# Reshaping a nanobody against HPr

The target is the phosphocarrier protein HPr from Planctomycetota.

Target sequence: MPDDLEQAQREVVITNRQGLHARPVMKFVDLAMQYPCEVSVINGQQRADGKSPMEMMLLVGVPGTRLTLHARGERAAAALEALAQLIDSKFGED

Starting nanobody, numbered sequentially along the chain: QVQLQESGGGLVQAGGSLRLTCALSERNFSTAAMGWFRQPPGKEREFVASLTVKTGILHYTDSVKGRFTISRDNAENTLYLQMNSLKTEDTAVYYCAAIVYDSTRNGGYHLYWGQGTQVTVSS

In silico complex, binder last:
């Protein structure tokens, strides 16, 4: 099966008390970089490349914020599962 | 304390070029990423370009691809944005930003912003 055709999408909620500040952003980006697929993070009409810390910093990610994770390419589903687990574990905060 | 100082803004005719410079003032920290953002008149701040230091990966917003180039000097204290083929829609306050790891504060990443430099592109 061509890995470049794999796509996955997952909705997540930010629940750590400090939200999506620089530390969680760097953890997210570092984890996303372990996968060869493209990763995007969407908050309404705002979209960030999940491998770009600076784009991620513009997303509003207070506690309670719903984000859509989208991945395309090799291991896309595995990438989103890992990223969702990082978010669900509150980025190791709290 | 990390401070970022932008320079190089000004008034330029459409089709012209400008080079923005961002200098970091502190050396006790590890820079993880740097970038440029802009705030057009009456609009929200938006992403322009970034450089991730560890990987060397560059990102550009679509509207500037092929026209703007982000780069960093060998000393790694200075970030540049070369802006060519400027359009009136590029008019904005341009901000430099950096994500910095501060080992002297029990670890942690912090986002720092410059004060901004005005770029005005006239037709």
């Amino acid at each position: 099966m061509p890995d470049d055709l794999e796509q996955a999408q997952r909705e997540v909620v930010i629940t750590n008390r400090q939200g999506l500040h620089a530390r969680p952003v760097m953890k997210f980006v570092d984890l996303a970089m372990q996968y060869p697929c493209e990763v995007s993070v969407i908050n309404g009409q705002q979209r960030a490349d999940g491998k770009s810390p600076m784009e991620m910093m513009l997303l509003v990610g207070v506690p309670g914020t719903r984000l859509t994770l989208h991945a395309r390419g090799e291991r896309a589903a595995a990438a989103l599962e890992a990223l969702a687990q990082l978010i669900d574990s509150k980025f190791g905060e709290d | 304390q990390v401070q970022l100082q932008e320079s190089g803004g000004g008034l330029v005719q459409a089709g012209g070029s400008l080079r923005l410079t961002c200098a970091l003032s502190e050396r006790n920290f590890s820079t993880a990423a740097m970038g440029w953002f802009r705030q057009p008149p009456g609009k929200e701040r938006e992403f322009v370009a970034s450089l991730t230091v560890k990987t060397g990966i560059l990102h550009y917003t679509d509207s500037v691809k092929g026209r703007f180039t982000i780069s960093r000097d060998n000393a790694e204290n200075t970030l540049y944005l070369q802006m060519n083929s400027l359009k009136t829609e590029d008019t904005a306050v341009y901000y430099c930003a950096a994500i910095v790891y501060d080992s002297t504060r029990n670890g942690g990443y912090h986002l720092y912003w410059g004060q901004g430099t005005q770029v005005t592109v006239s037709s």

Every structure and every change in binding described here is a computed prediction, not a measurement.

## Variant 1: T52I and H59Y

Q: With T52I and H59Y in CDR2, would you expect a stronger or weaker binder?

A: Much weaker, by prediction, so the starting design remains the running best. Binder I52 turns a glancing contact with target P53 into a fuller one, while Y59 keeps target D49 and S52 and hydrogen-bonds to the backbone of target K51. These apparent gains do not explain the loss.

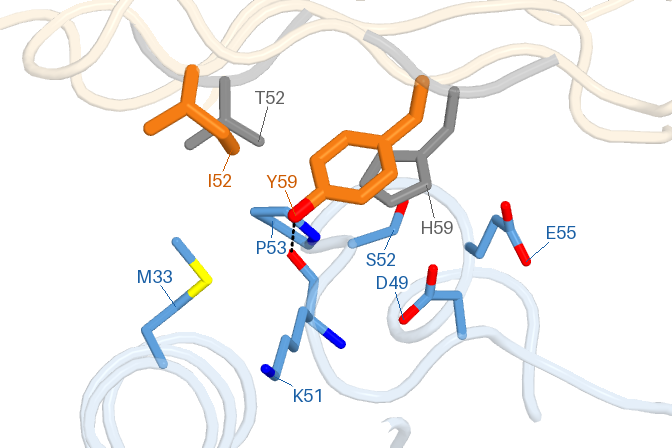
T52I and H59Y near target D49, K51, S52 and P53, with old side chains gray, new ones orange and target residues blue. The close-ups each come from a single predicted structure, whose polar contacts are dashed; a bond that most other predictions lack is treated as absent in the text.

## Variant 2: M34L and L111F

Q: Do M34L in CDR1 and L111F in CDR3 weaken or strengthen the binder's grip?

A: They strengthen the predicted grip, and both carry forward. Binder L111 rests against target M57, whereas F111 also reaches target M54. An aromatic ring suits flexible, sulfur-containing methionines. Binder position 34 only grazes target M54 before and after, so the ring is the likelier contributor, though neither substitution is tested alone.

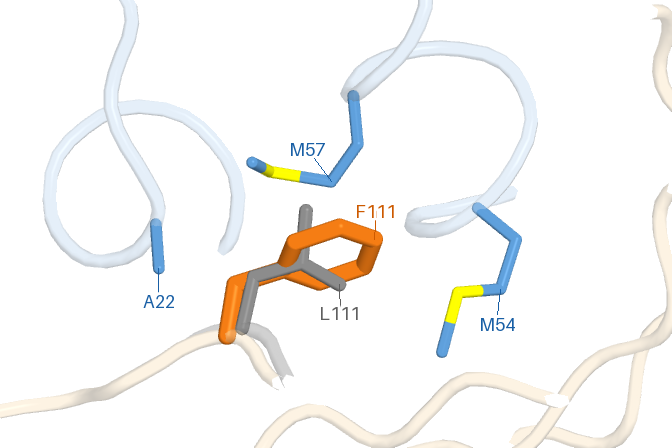
L111F beside target A22, M54 and M57.

## Variant 3: A33P and L34P

Q: Do A33P and L34P in CDR1 undermine what the running best does well?

A: Yes, predicted binding falls sharply. Binder A33 normally meets target P53, and L34 brushes target M54, but this variant has no reliable placement on HPr. Consecutive prolines restrict the backbone and remove hydrogen-bond donors, which may distort CDR1.

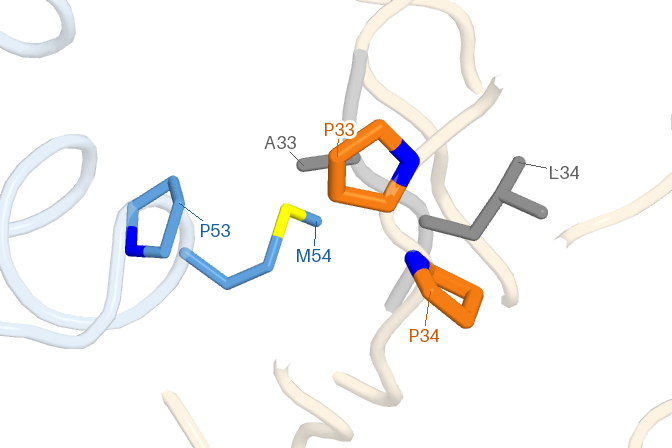
A33P and L34P with target P53 and M54.

## Variant 4: A33G and I57L

Q: Would you call the binder stronger or weaker after A33G in CDR1 and I57L in CDR2?

A: Far weaker in the model. Without its methyl group, binder position 33 loses target P53 and only skims target M54. Binder L57 lets go of target M33, and binder F47 and A97 both lose target M54. Glycine may leave the center of the interface underfilled.

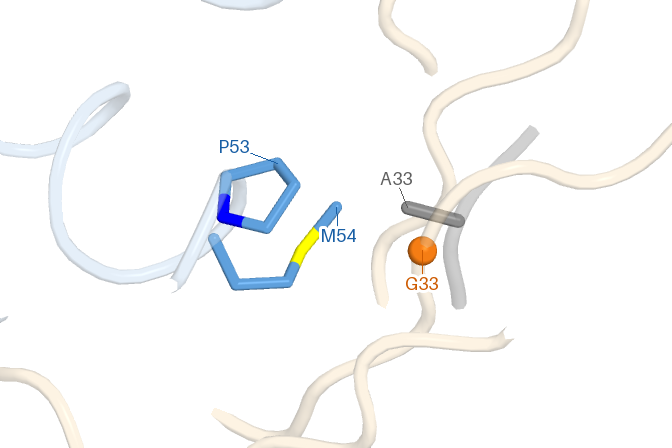
A33G next to target P53 and M54.

## Variant 5: K54S and I57T

Q: Do K54S and I57T, both in CDR2, loosen or tighten the grip?

A: Neither; the predicted grip is essentially unchanged, and the running best stays. Binder position 54 has no lasting target contact as lysine or serine. Binder T57 gives up isoleucine's contact with target M33, which suggests that this hydrophobic contact is dispensable.

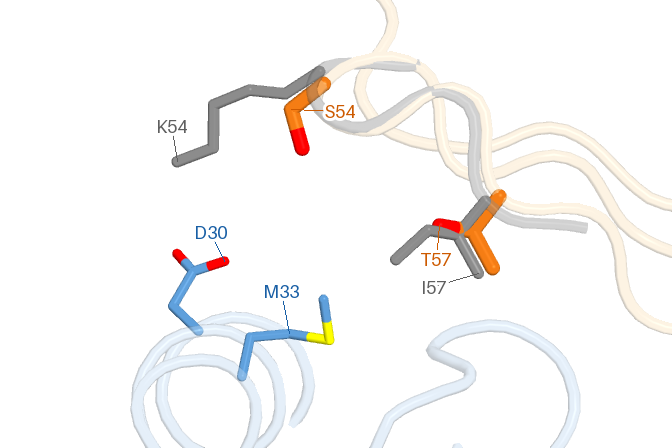
K54S and I57T with target D30 and M33.

## Variant 6: G35P and I99Y

Q: Do G35P in CDR1 and I99Y in CDR3 undermine the running best?

A: Yes, computed binding is much worse. Binder I99 nestles among target M26, P53, M54 and M57, while G35 lightly touches target M54. Tyrosine may be too bulky for that space, and proline may strain the backbone, but the modelled complex is too uncertain to tell.

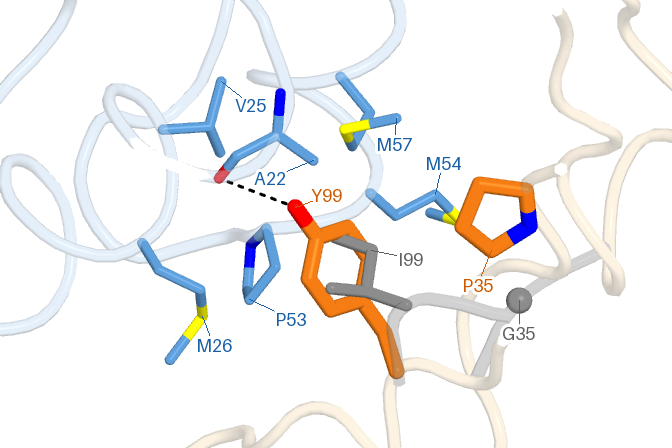
G35P and I99Y with target M26, P53, M54 and M57.

## Variant 7: A98V and F111T

Q: If A98V and F111T are made in CDR3, is the result a stronger or weaker binder?

A: A much weaker one is predicted. Binder T111 keeps target M57 but loses target M54, which binder position 98 still only grazes. New contacts, from binder A33 to target M54 and binder R45 to target L58, apparently do not compensate. A small polar threonine probably covers the methionines less well than phenylalanine.

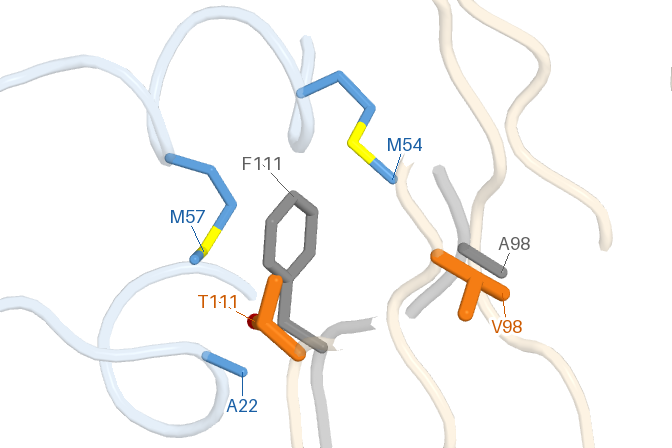
A98V and F111T near target A22, M54 and M57.

## Variant 8: A33F and A97W

Q: Can you tell me whether A33F in CDR1 and A97W in CDR3 weaken or strengthen the grip?

A: They greatly weaken the modelled grip. Binder A33 and A97 sit directly against target P53 and M54, respectively. Where a methyl group already reaches the target, a large ring probably has no room, although no dependable bound structure emerges to confirm this.

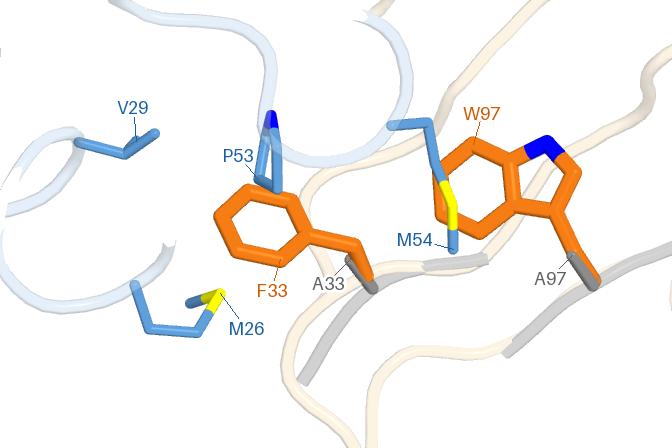
A33F and A97W laid onto the earlier design's pose, with target M26, V29, P53 and M54.

## Variant 9: S50A and Y109F

Q: Do S50A in CDR2 and Y109F in CDR3 undercut what already works?

A: Yes, severely, according to the prediction. Binder S50 hydrogen-bonds to target S52 and touches target M54, while Y109 lies against target A22, R23 and M26. Each substitution removes just a hydroxyl, yet the variant's position on HPr becomes uncertain. At least one of those hydroxyls seems to matter.

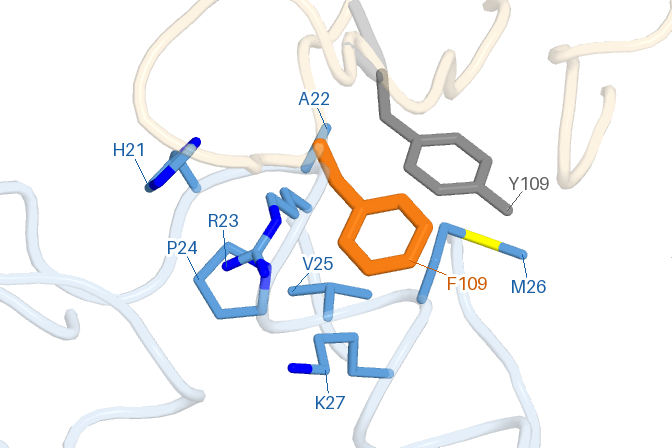
Y109F overlaid on the earlier design's pose, near target A22, R23 and M26.

## Variant 10: L34I and A97V

Q: Would L34I in CDR1 and A97V in CDR3 give a stronger or weaker binder?

A: Far weaker, as computed, with no trustworthy docking arrangement. Binder A97 presses against target M54, which L34 merely brushes. Both replacements branch close to the backbone, so valine may crowd that methionine, or isoleucine may disturb the nanobody's own packing.

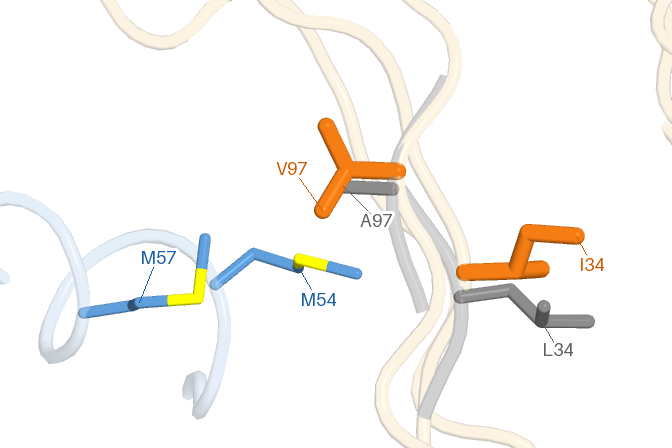
L34I and A97V with target M54 and M57.

## Variant 11: I99R and Y109R

Q: Do I99R and Y109R in CDR3 weaken or strengthen the hold on HPr?

A: They weaken the predicted hold drastically, and the new contacts cannot be assigned. Binder I99 normally occupies a nonpolar patch around target M26 and M57, and Y109 lies beside target R23. Arginines would plausibly bury a charge at the first site and repel a like charge at the second.

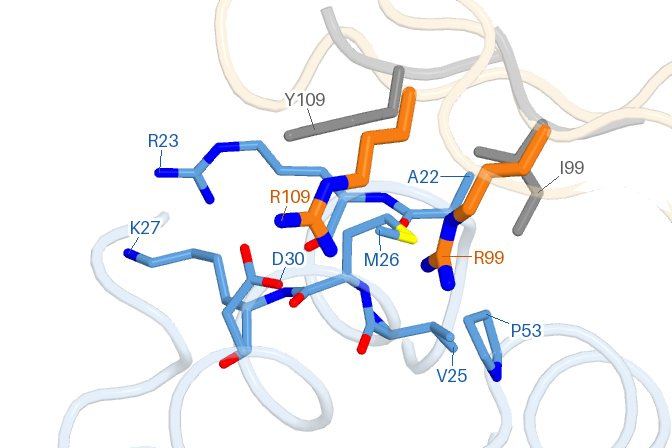
I99R and Y109R laid onto the earlier design's pose, with target A22, R23, M26 and P53.

## Variant 12: L34D and S50R

Q: Do L34D in CDR1 and S50R in CDR2 undermine the running best?

A: Yes, expected binding drops steeply, and the model settles on no clear complex. Arginine may not fit where the small binder S50 meets target S52 and M54. Binder L34 has little target contact, but this position usually faces a nanobody's core, where aspartate's charge would be costly.

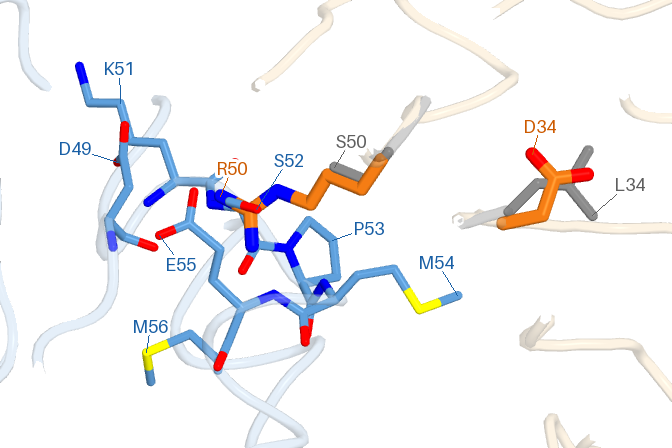
L34D and S50R overlaid on the earlier design's pose, near target D49, S52, M54 and E55.

## Variant 13: S50E and I99Y

Q: With S50E in CDR2 and I99Y in CDR3, would you expect stronger or weaker binding?

A: Much weaker binding is predicted. Glutamate brings length and charge to binder S50's place beside target S52 and M54, and tyrosine again replaces the isoleucine amid the target's methionines. Either could spoil the fit, but the bound geometry is unresolved.

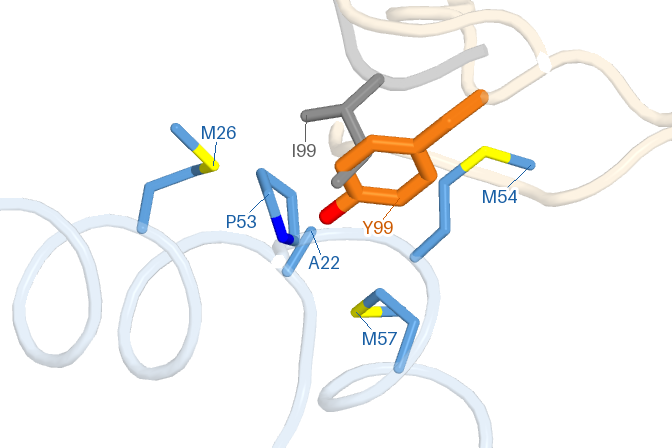
I99Y with target M26, P53, M54 and M57.

## Variant 14: G35L and A97V

Q: Do G35L in CDR1 and A97V in CDR3 loosen or tighten the grip?

A: They loosen it greatly in the prediction, leaving no convincing binding mode. Binder G35 skims target M54 and A97 sits against it. Enlarging both probably takes away space that the methionine needs, a reading consistent with variants 8 and 10.

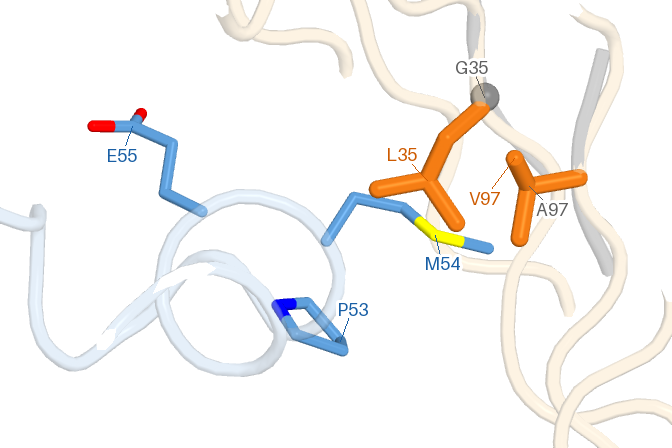
G35L and A97V laid onto the earlier design's pose, with target P53, M54 and E55.

## Variant 15: I99L and F111Y

Q: Do I99L and F111Y in CDR3 undermine what the running best does well?

A: Yes, modelled binding is far poorer. Binder L99 keeps target M26 and P53 but loses M54 and M57. Binder Y111 retains those two methionines, adds target A22 and hydrogen-bonds to the backbone of target P53.

Other contacts rearrange too: binder A97 shifts from target M54 to M57, for example, and binder H59 loses target D49. The new hydrogen bond seems insufficient to pay for the altered packing.

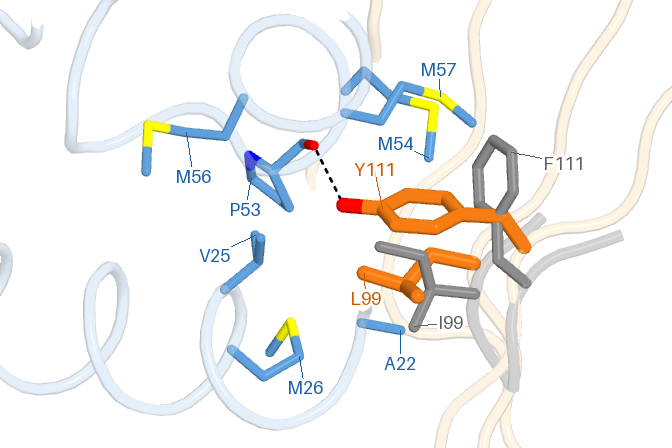
I99L and F111Y among target A22, M26, P53, M54 and M57.

## Variant 16: A33V and S103L

Q: Would you call the binder stronger or weaker with A33V in CDR1 and S103L in CDR3?

A: Stronger, by prediction, and both substitutions join the running best. Binder A33 reaches only target P53, whereas V33 also meets target M26 and M54. Binder position 103 makes no consistent contact either way, so better hydrophobic filling by valine is the likelier cause, though it is not isolated. The gain comes even as binder I57 and H59 lose target M33 and D49, respectively.

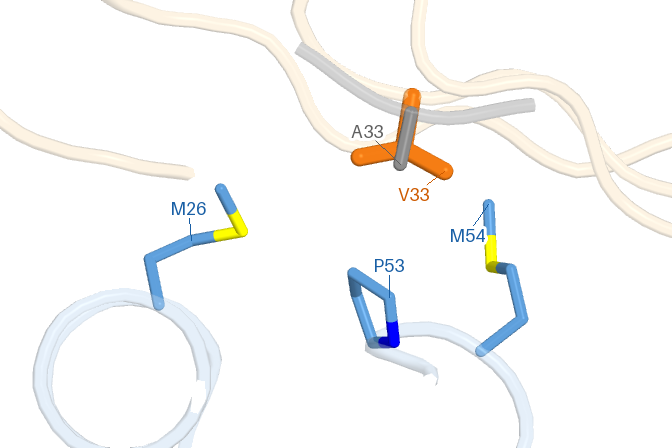
A33V beside target M26, P53 and M54.

## Variant 17: I99V and Y109W

Q: Do I99V and Y109W in CDR3 weaken or strengthen the grip?

A: They weaken the computed grip by a wide margin. The shorter binder V99 keeps target M26 and M54 but loses P53 and M57. Binder W109 meets target A22, R23 and M26, just as tyrosine does. Valine may leave a gap, although a cost from the larger ring cannot be excluded.

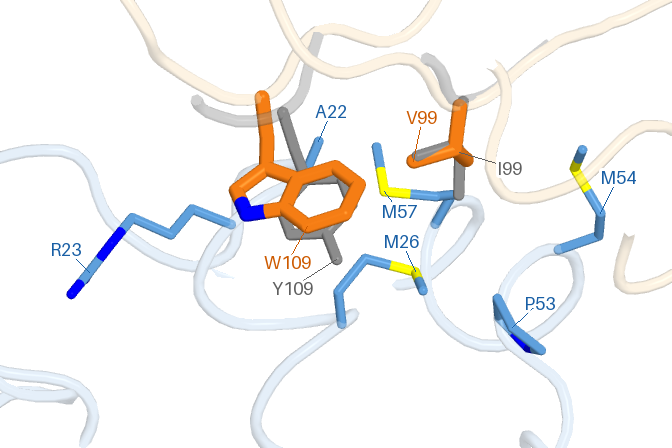
I99V and Y109W with target A22, R23, M26, P53, M54 and M57.

## Variant 18: L34F and G35S

Q: Do L34F and G35S in CDR1 undercut the running best?

A: Yes, predicted binding is much weaker, and the nanobody cannot be placed with confidence. Binder L34 and G35 make only slight contact with target M54. Added bulk might crowd that methionine or disturb the fold supporting the interface.

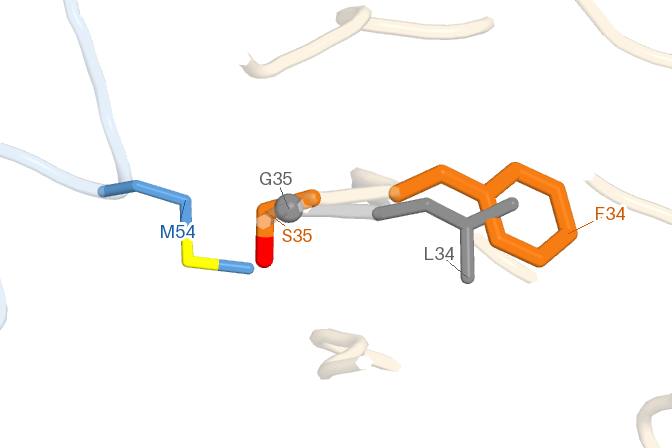
L34F and G35S near target M54.

## Variant 19: L34V and T52R

Q: Would L34V in CDR1 and T52R in CDR2 make a stronger or weaker binder?

A: Neither; predicted binding is comparable, and neither substitution is kept. Binder V34 grazes target M54 as leucine does. Binder R52 trades a faint contact with target P53 for a salt bridge to target D30. The cost of stripping water from the charges may cancel the benefit, or valine may offset it.

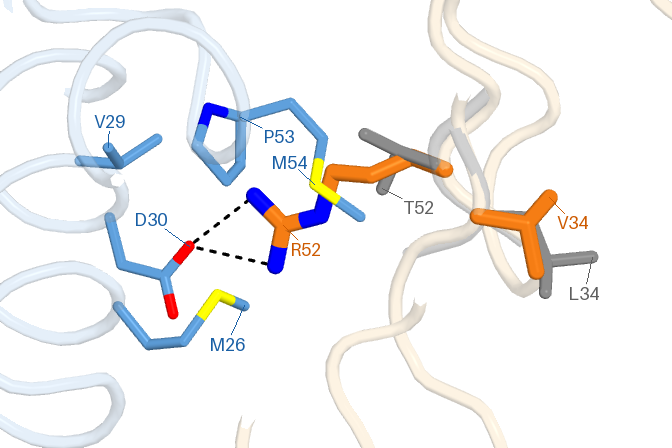
L34V and T52R with target D30, P53 and M54.

## The resulting design

The overall best is variant 16, which carries A33V, M34L, S103L and L111F. It is predicted to bind far better than the starting nanobody, and its interface is modelled with confidence.

Final sequence: QVQLQESGGGLVQAGGSLRLTCALSERNFSTAVLGWFRQPPGKEREFVASLTVKTGILHYTDSVKGRFTISRDNAENTLYLQMNSLKTEDTAVYYCAAIVYDLTRNGGYHFYWGQGTQVTVSS

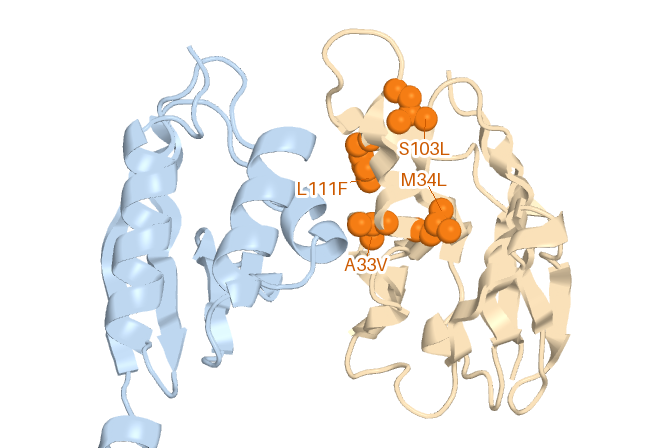
The whole final complex, with the target pale blue, the binder pale orange and side chains that differ from the start as orange spheres.

## What HPr wants from a binder

The predictions favor a closely fitted nonpolar surface around target M26, P53, M54 and M57, with M54 at its center. On the binder, that means valine at 33, isoleucine at 99 and phenylalanine at 111. Framework F37 and F47 also flank target M54, and binder Y109 covers target A22, R23 and M26.

They also favor leaving room, with binder G35, S50 and A97 kept small and an aliphatic residue such as leucine at 34. Contacts with target M33 and D49 appear expendable.

Because substitutions come in pairs, individual preferences remain inferences. Still, the predictions argue against prolines in CDR1, charges in the central patch, large rings at binder 33 or 97, and even conservative replacements of binder I99 or Y109. The variants that add a hydrogen bond or salt bridge bring no predicted gain, while both that improve add nonpolar contact with the target's methionines.